# Mutating a nanobody against the chaperone NapD

The target was the chaperone NapD from Aliamphritea: MNAQQDDSYHDDKDLHIASLVVMSHPDHLQQVQETIFSIPGTEIPNSTPEGKLVVVLEADDQAQLLDRIDHIQGADHILSASLVYHHIA

The starting nanobody, numbered sequentially along the chain: DVQLVESGGGLVQPGGSLRLSCAASGRTFSENTMGWFRQAPGKEREFVVAIYADGKTFDAVSLEGRFTISRDNAKNTVYLQINSLRPEDTAVYYCASLRGGRGFSAFLDDEYDYWGQGTLVTVSS

Predicted structure:
Amino acid sequence: MNAQQDDSYHDDKDLHIASLVVMSHPDHLQQVQETIFSIPGTEIPNSTPEGKLVVVLEADDQAQLLDRIDHIQGADHILSASLVYHHIA
Amino acid sequence: DVQLVESGGGLVQPGGSLRLSCAASGRTFSENTMGWFRQAPGKEREFVVAIYADGKTFDAVSLEGRFTISRDNAKNTVYLQINSLRPEDTAVYYCASLRGGRGFSAFLDDEYDYWGQGTLVTVSS
């Protein structure tokens, strides 16, 4: 590990990150949040009572990132997802 | 082998709508993830929307919900409804098929096994 100084241009320039908007059934929002929180590298910066969640994911490589997105997409009570942003080195 | 044939493209005015169709041949359509991509002149091909075998969808937020995918497994056909068309939607639209895949590959074009020839949508006043 190294180089926290430079302008965000560290050895993790191969950062693999995505941001999703996830629509879930509102009656199961807590269950959906728990499922997403169980996935390494995920955060939920925002959610609404209507079942909309913003999810940010990061991973060490492309395969991990894609697996984590797939885990979210396949989860119970998730109705759809929308890609906001991705960076895959 | 799967063959995909898109149709429904054409010239439309801004604010209009189009429905594109993608007819698939092959025995495994119902098990596949189906996706739509587009390529505007001078741009890289970009992800529009996908539908999985279980009917869940995955799209791009930048398209503001104007693109809706659906599938009819009995007809081996996937559809793309495009609403509120804008000049920047002018592109060749491609249908693609990914065997068995879920979620993680739907937005990456190099993960799809089969591609159609594309259908041109032109939005102009």

All structures and binding changes here were computed, not measured.

## 1. Positions 52, 103 and 104

The binder received Y to L at position 52, G to F at position 103 and F to W at position 104, and predicted binding declined. Originally, Y52 in CDR2 lay against target Q73, while in CDR3 the G103 backbone hydrogen-bonded to target D70 and F104 covered target L66 and D70. The mutant could not be placed reliably. Crowding of the target's helix was one possible cause.

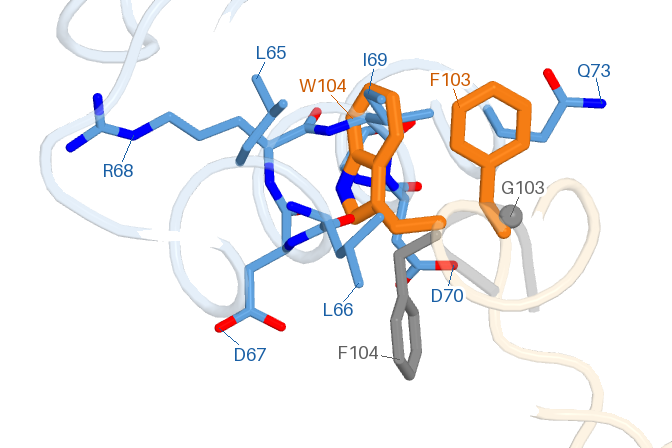
G103F and F104W overlaid on the earlier pose near target L66 and D70, with old side chains gray, new ones orange and target residues blue. Dashes in these pictures mark polar contacts in a single prediction; a bond that most other predictions lack is treated as absent in the text.

## 2. Positions 54, 101 and 104

D to N at position 54, G to K at position 101 and F to G at position 104 rendered the binder more potent in the prediction. G104 hydrogen-bonded to target D70 through its backbone, and K101 brought a positive charge within grazing distance of that acid. Position 54 made no lasting contact either way. The mutations were carried forward together, with the credit unresolved.

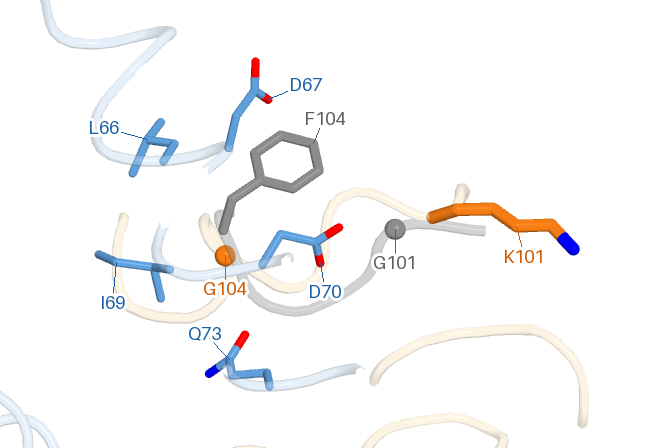
F104G and G101K with target L66, D67 and D70.

## 3. Positions 52, 106 and 108

With Y to N at position 52, A to N at position 106 and L to F at position 108, the predicted verdict was a large improvement. Position 52 gave up its hydrogen bond to target Q73, while the previously unengaged position 106 formed one, amide to amide. F108 extended leucine's contact with target L66 to I69 and H86. Binder F107 also gained target L20 and A81, as F58 withdrew from L20, S82 and L83. Better hydrophobic coverage by CDR3 plausibly contributed, and the whole set was kept.

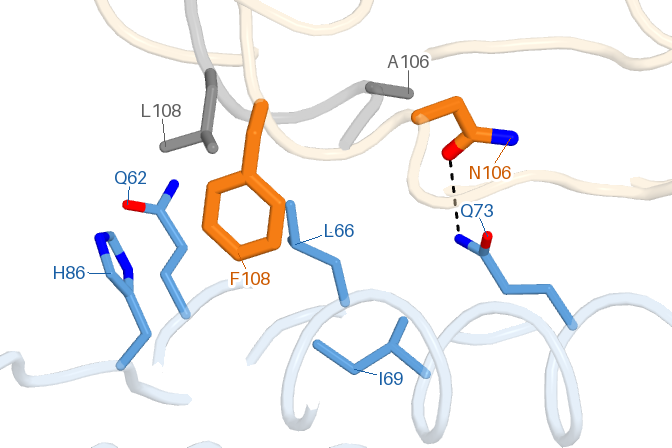
L108F and A106N with target L66, I69, Q73 and H86.

## 4. Position 104

Against the best design so far, G to L at position 104 lowered predicted affinity. The backbone hydrogen bond to target D70 survived, but neighboring binder S105 lost touch with target L66. Glycine probably allowed a loop shape that leucine strained.

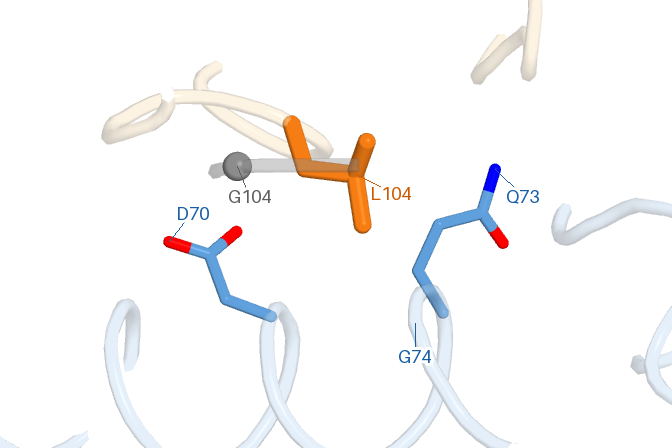
G104L with target D70, Q73 and G74.

## 5. Position 56

After K to R at position 56 in CDR2, predicted affinity was greatly diminished. Lysine had hydrogen-bonded to the target backbone at Q73 and A75 and rested against I78. Arginine bonded to the backbone at Q73 and I78 instead, without that side-chain packing. The charge was unchanged, so the broader guanidinium group may have fitted this loop poorly.

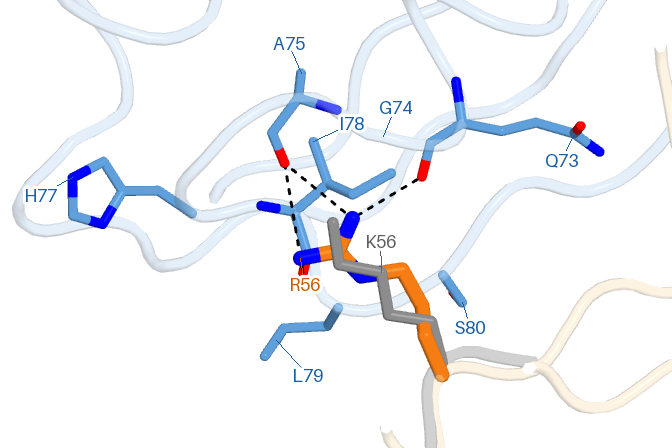
K56R with target Q73, A75 and I78.

## 6. Positions 57, 102 and 103

Following T to S at position 57, R to G at position 102 and G to K at position 103, the modelled complex was much less stable. T57 had paired backbone to backbone with target A81, whereas serine only brushed S80 and A81. Binder F107 lost A81 too. Positions 102 and 103 had only marginal contacts to begin with. Threonine favors strand conformations, so weakened pairing was a reasonable, though unisolated, suspect.

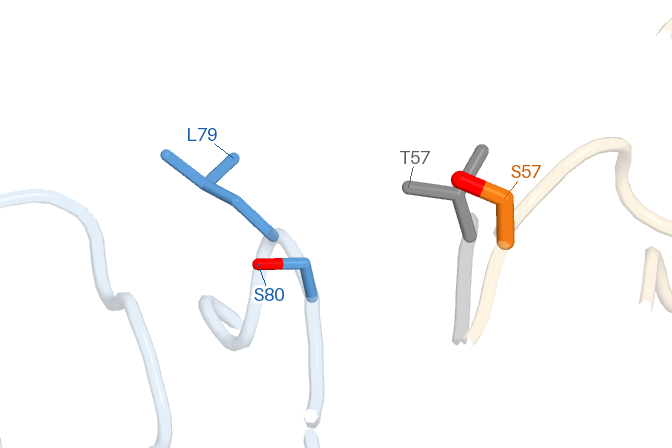
T57S with target L79 and S80.

## 7. Position 111

The binder's CDR3 received E to A at position 111, and predicted binding improved. Glutamate had sat against target L66, while alanine made no persistent contact. Elsewhere, binder S105 traded target L66 for a hydrogen bond to Q73, T57 paired with the L79 backbone, and F108 reached L83. Removing a charge beside a hydrophobic patch may have let the loops settle. A111 was kept.

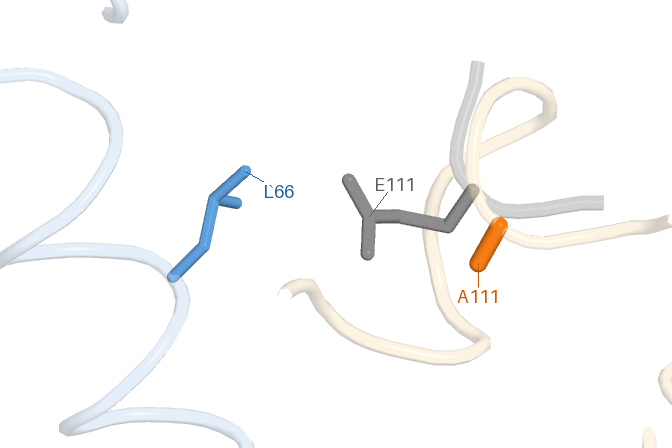
E111A with target L66.

## 8. Position 54

N to D at position 54, a return to the starting residue, made the binder more potent by prediction and was carried forward. Neither residue had a steady hold on the target, and binder K56 even lost its hydrogen bonds to target Q73 and A75. The contacts did not explain this gain.

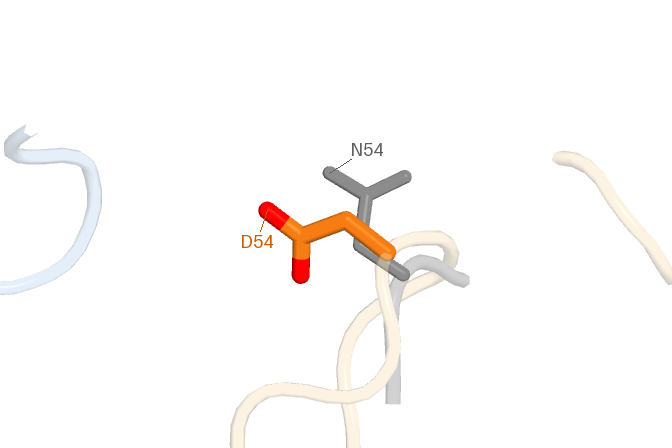
N54D, with no target residue close enough to draw.

## 9. Positions 31, 106 and 108

When E to R at position 31, N to P at position 106 and F to L at position 108 were introduced, the predicted verdict was severe impairment. No dependable binding arrangement emerged. E31 in CDR1 had been unengaged, but proline could not reproduce N106's hydrogen bond to target Q73, and leucine offered less surface than F108 for target L66 and H86.

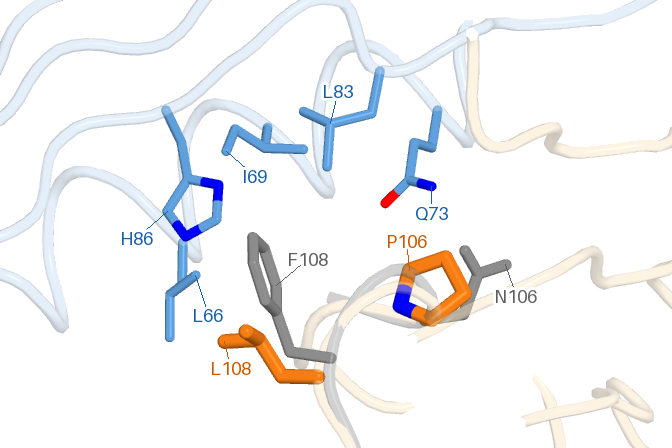
F108L and N106P overlaid on the earlier pose near target L66, Q73 and H86.

## 10. Positions 58, 107 and 110

Relative to the best design so far, F to Q at position 58, F to P at position 107 and D to W at position 110 sharply lowered predicted affinity. The mutant's placement was uncertain. D110 had made no stable contact, but F58 had leaned on target Q73 and A81, and F107 had nestled among target L20, I69, Q73, A81, S82 and L83. Losing both rings likely stripped much of the hydrophobic core.

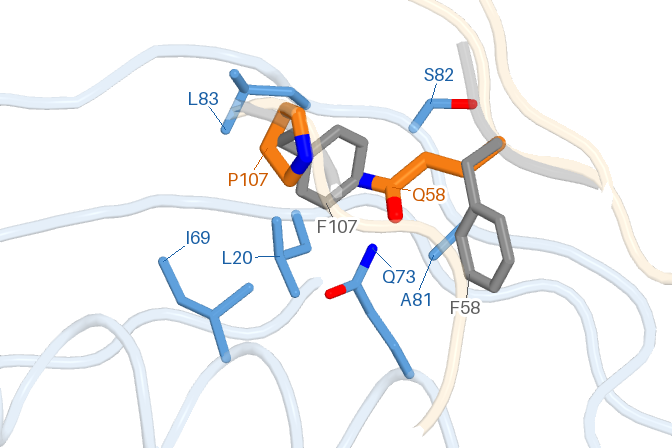
F107P and F58Q overlaid on the earlier pose near target L20, I69, A81 and L83.

## 11. Position 107

With F to M at position 107, predicted affinity was far lower. Methionine still touched target L20, Q73, A81 and L83 but missed I69 and S82. Recovered contacts at binder K56 and S105 did not compensate. This single mutation suggested that hydrophobicity was not enough, and that the site between helix and strand favored a broad, rigid ring.

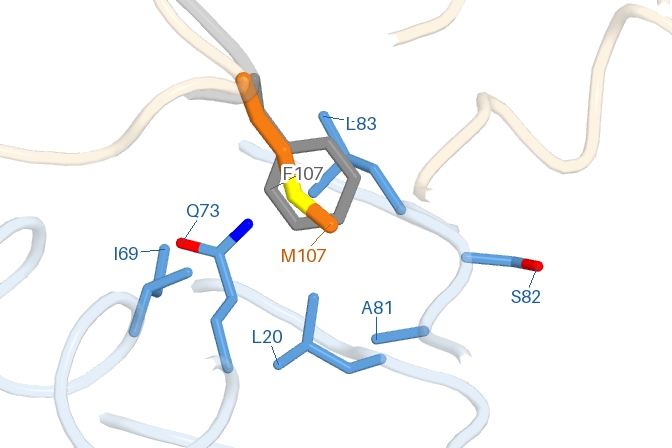
F107M with target L20, I69, A81, S82 and L83.

## 12. Positions 106, 108 and 111

Following N to P at position 106, F to L at position 108 and A to S at position 111, the computed complex was far less stable. It could not be positioned with any certainty. A111 had not engaged the target, so suspicion fell on the pair shared with mutant 9, which replaced the side chains meeting target Q73, L66 and H86. Their separate effects remained unknown.

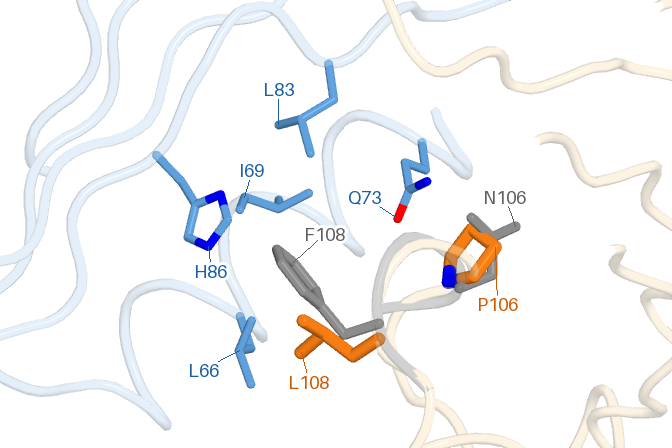
F108L and N106P overlaid on the earlier pose near target L66, Q73 and H86.

## 13. Position 105

The binder received S to Y at position 105, and predicted binding declined steeply. Serine had fitted against target I69 while hydrogen-bonding to Q73. The tyrosine mutant had no trustworthy docked structure, probably because the ring was too large for that space.

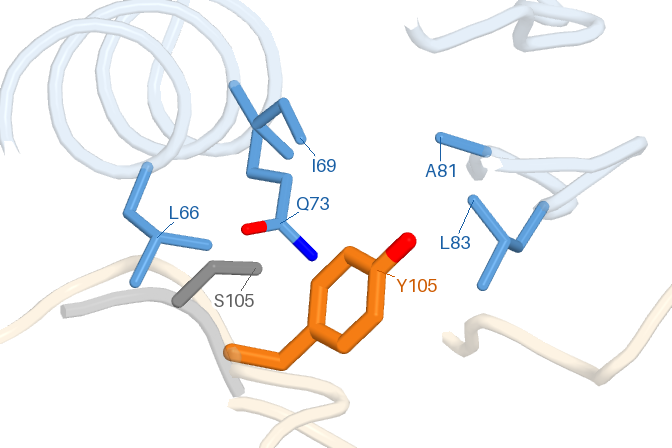
S105Y overlaid on the earlier pose near target I69 and Q73.

## 14. Position 102

R to S at position 102 left the binder's predicted potency about the same. Arginine had only skimmed target D70, and serine made no regular contact. A positive charge near an acid apparently added little without a settled interaction. R102 stayed.

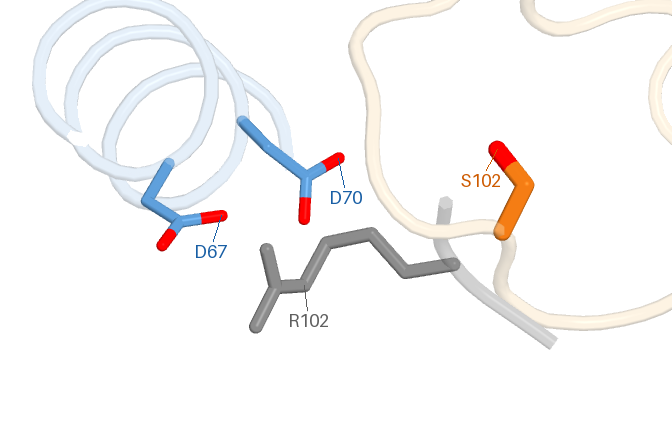
R102S with target D67 and D70.

## 15. Positions 58, 104 and 107

With F to L at position 58, G to I at position 104 and F to L at position 107, the predicted verdict was major impairment. The binding geometry was unresolved. Leucines replaced the rings at target Q73 and A81, and isoleucine added bulk where glycine had lightly touched target L66 and D70. The result was consistent with mutants 4 and 11.

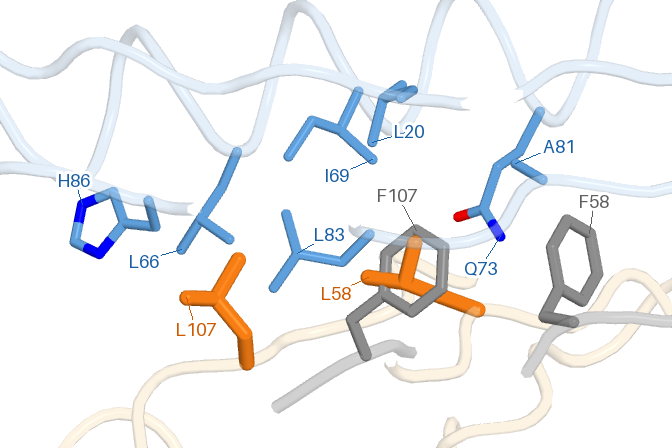
F107L and F58L with target L20, I69, Q73, A81 and L83.

## 16. Positions 59, 107 and 108

Compared with the best design so far, D to K at position 59, F to E at position 107 and F to L at position 108 greatly reduced predicted affinity. No convincing complex was obtained. D59 had paired with the target backbone at A81 and L83 and hydrogen-bonded to S82. Besides reversing that residue's charge and shrinking F108, the mutant put a carboxylate in F107's largely nonpolar site, which was probably costly.

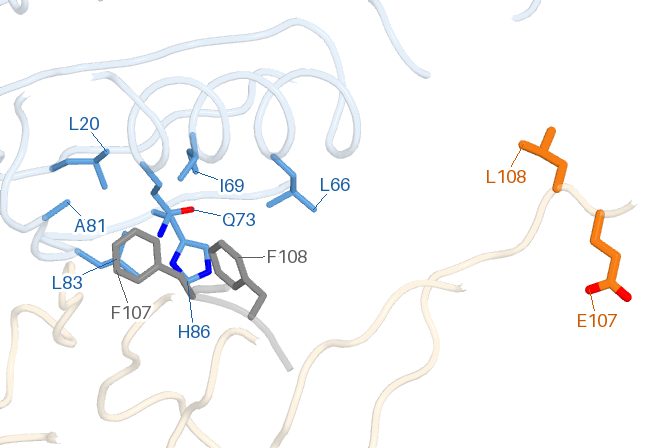
F107E and F108L overlaid on the earlier pose near target L20, L66, I69 and L83.

## 17. Positions 58, 104 and 108

After F to I at position 58, G to R at position 104 and F to Y at position 108, predicted affinity was markedly diminished. R104 formed a salt bridge with target D67, and Y108 added Q62 to L66 and H86. However, the binder shifted: position 58 moved from target Q73 and A81 to S82 and L83, K56 left I78 and L79, and T57 lost its pairing with L79. The new contacts apparently did not repay that disruption.

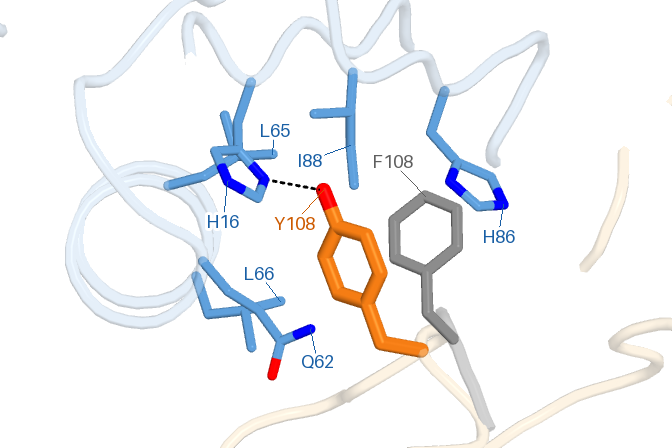
F108Y with target Q62, L66 and H86, the old binder overlaid on the new pose.

## What NapD wants from a binder

The best design overall was mutant 8, with a confidently modelled interface and far better predicted binding than the start: DVQLVESGGGLVQPGGSLRLSCAASGRTFSENTMGWFRQAPGKEREFVVAINADGKTFDAVSLEGRFTISRDNAKNTVYLQINSLRPEDTAVYYCASLRGKRGGSNFFDDAYDYWGQGTLVTVSS

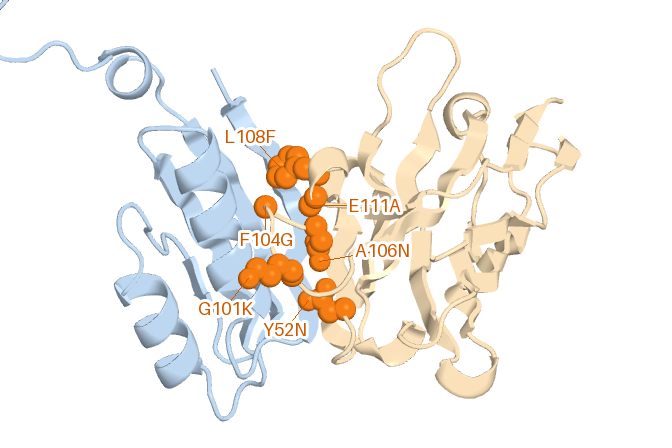
The final complex, with the target pale blue, the binder pale orange and side chains differing from the start as orange spheres.

The predictions favored backbone pairing of binder T57, D59 and framework V61 along the target's strand from L79 to L83. Beside it, they favored lysine over arginine at binder position 56, against target I78 and L79.

They also favored phenylalanine at binder position 107, between the target's helix and strand. The best design flanked it with F58 against target Q73 and A81 and F108 against target L66 and H86, although those rings were only changed in combinations. Small polar S105 and N106 supplied hydrogen bonds to target Q73.

Glycine was preferred at binder position 104, as were alanine over glutamate at 111 and, for unclear reasons, aspartate over asparagine at 54. Position 102 tolerated serine. The predictions argued against bulk at 104 or 105, losing the ring at 107, and mutation sets that put proline in this stretch of CDR3 or loosened the strand pairing.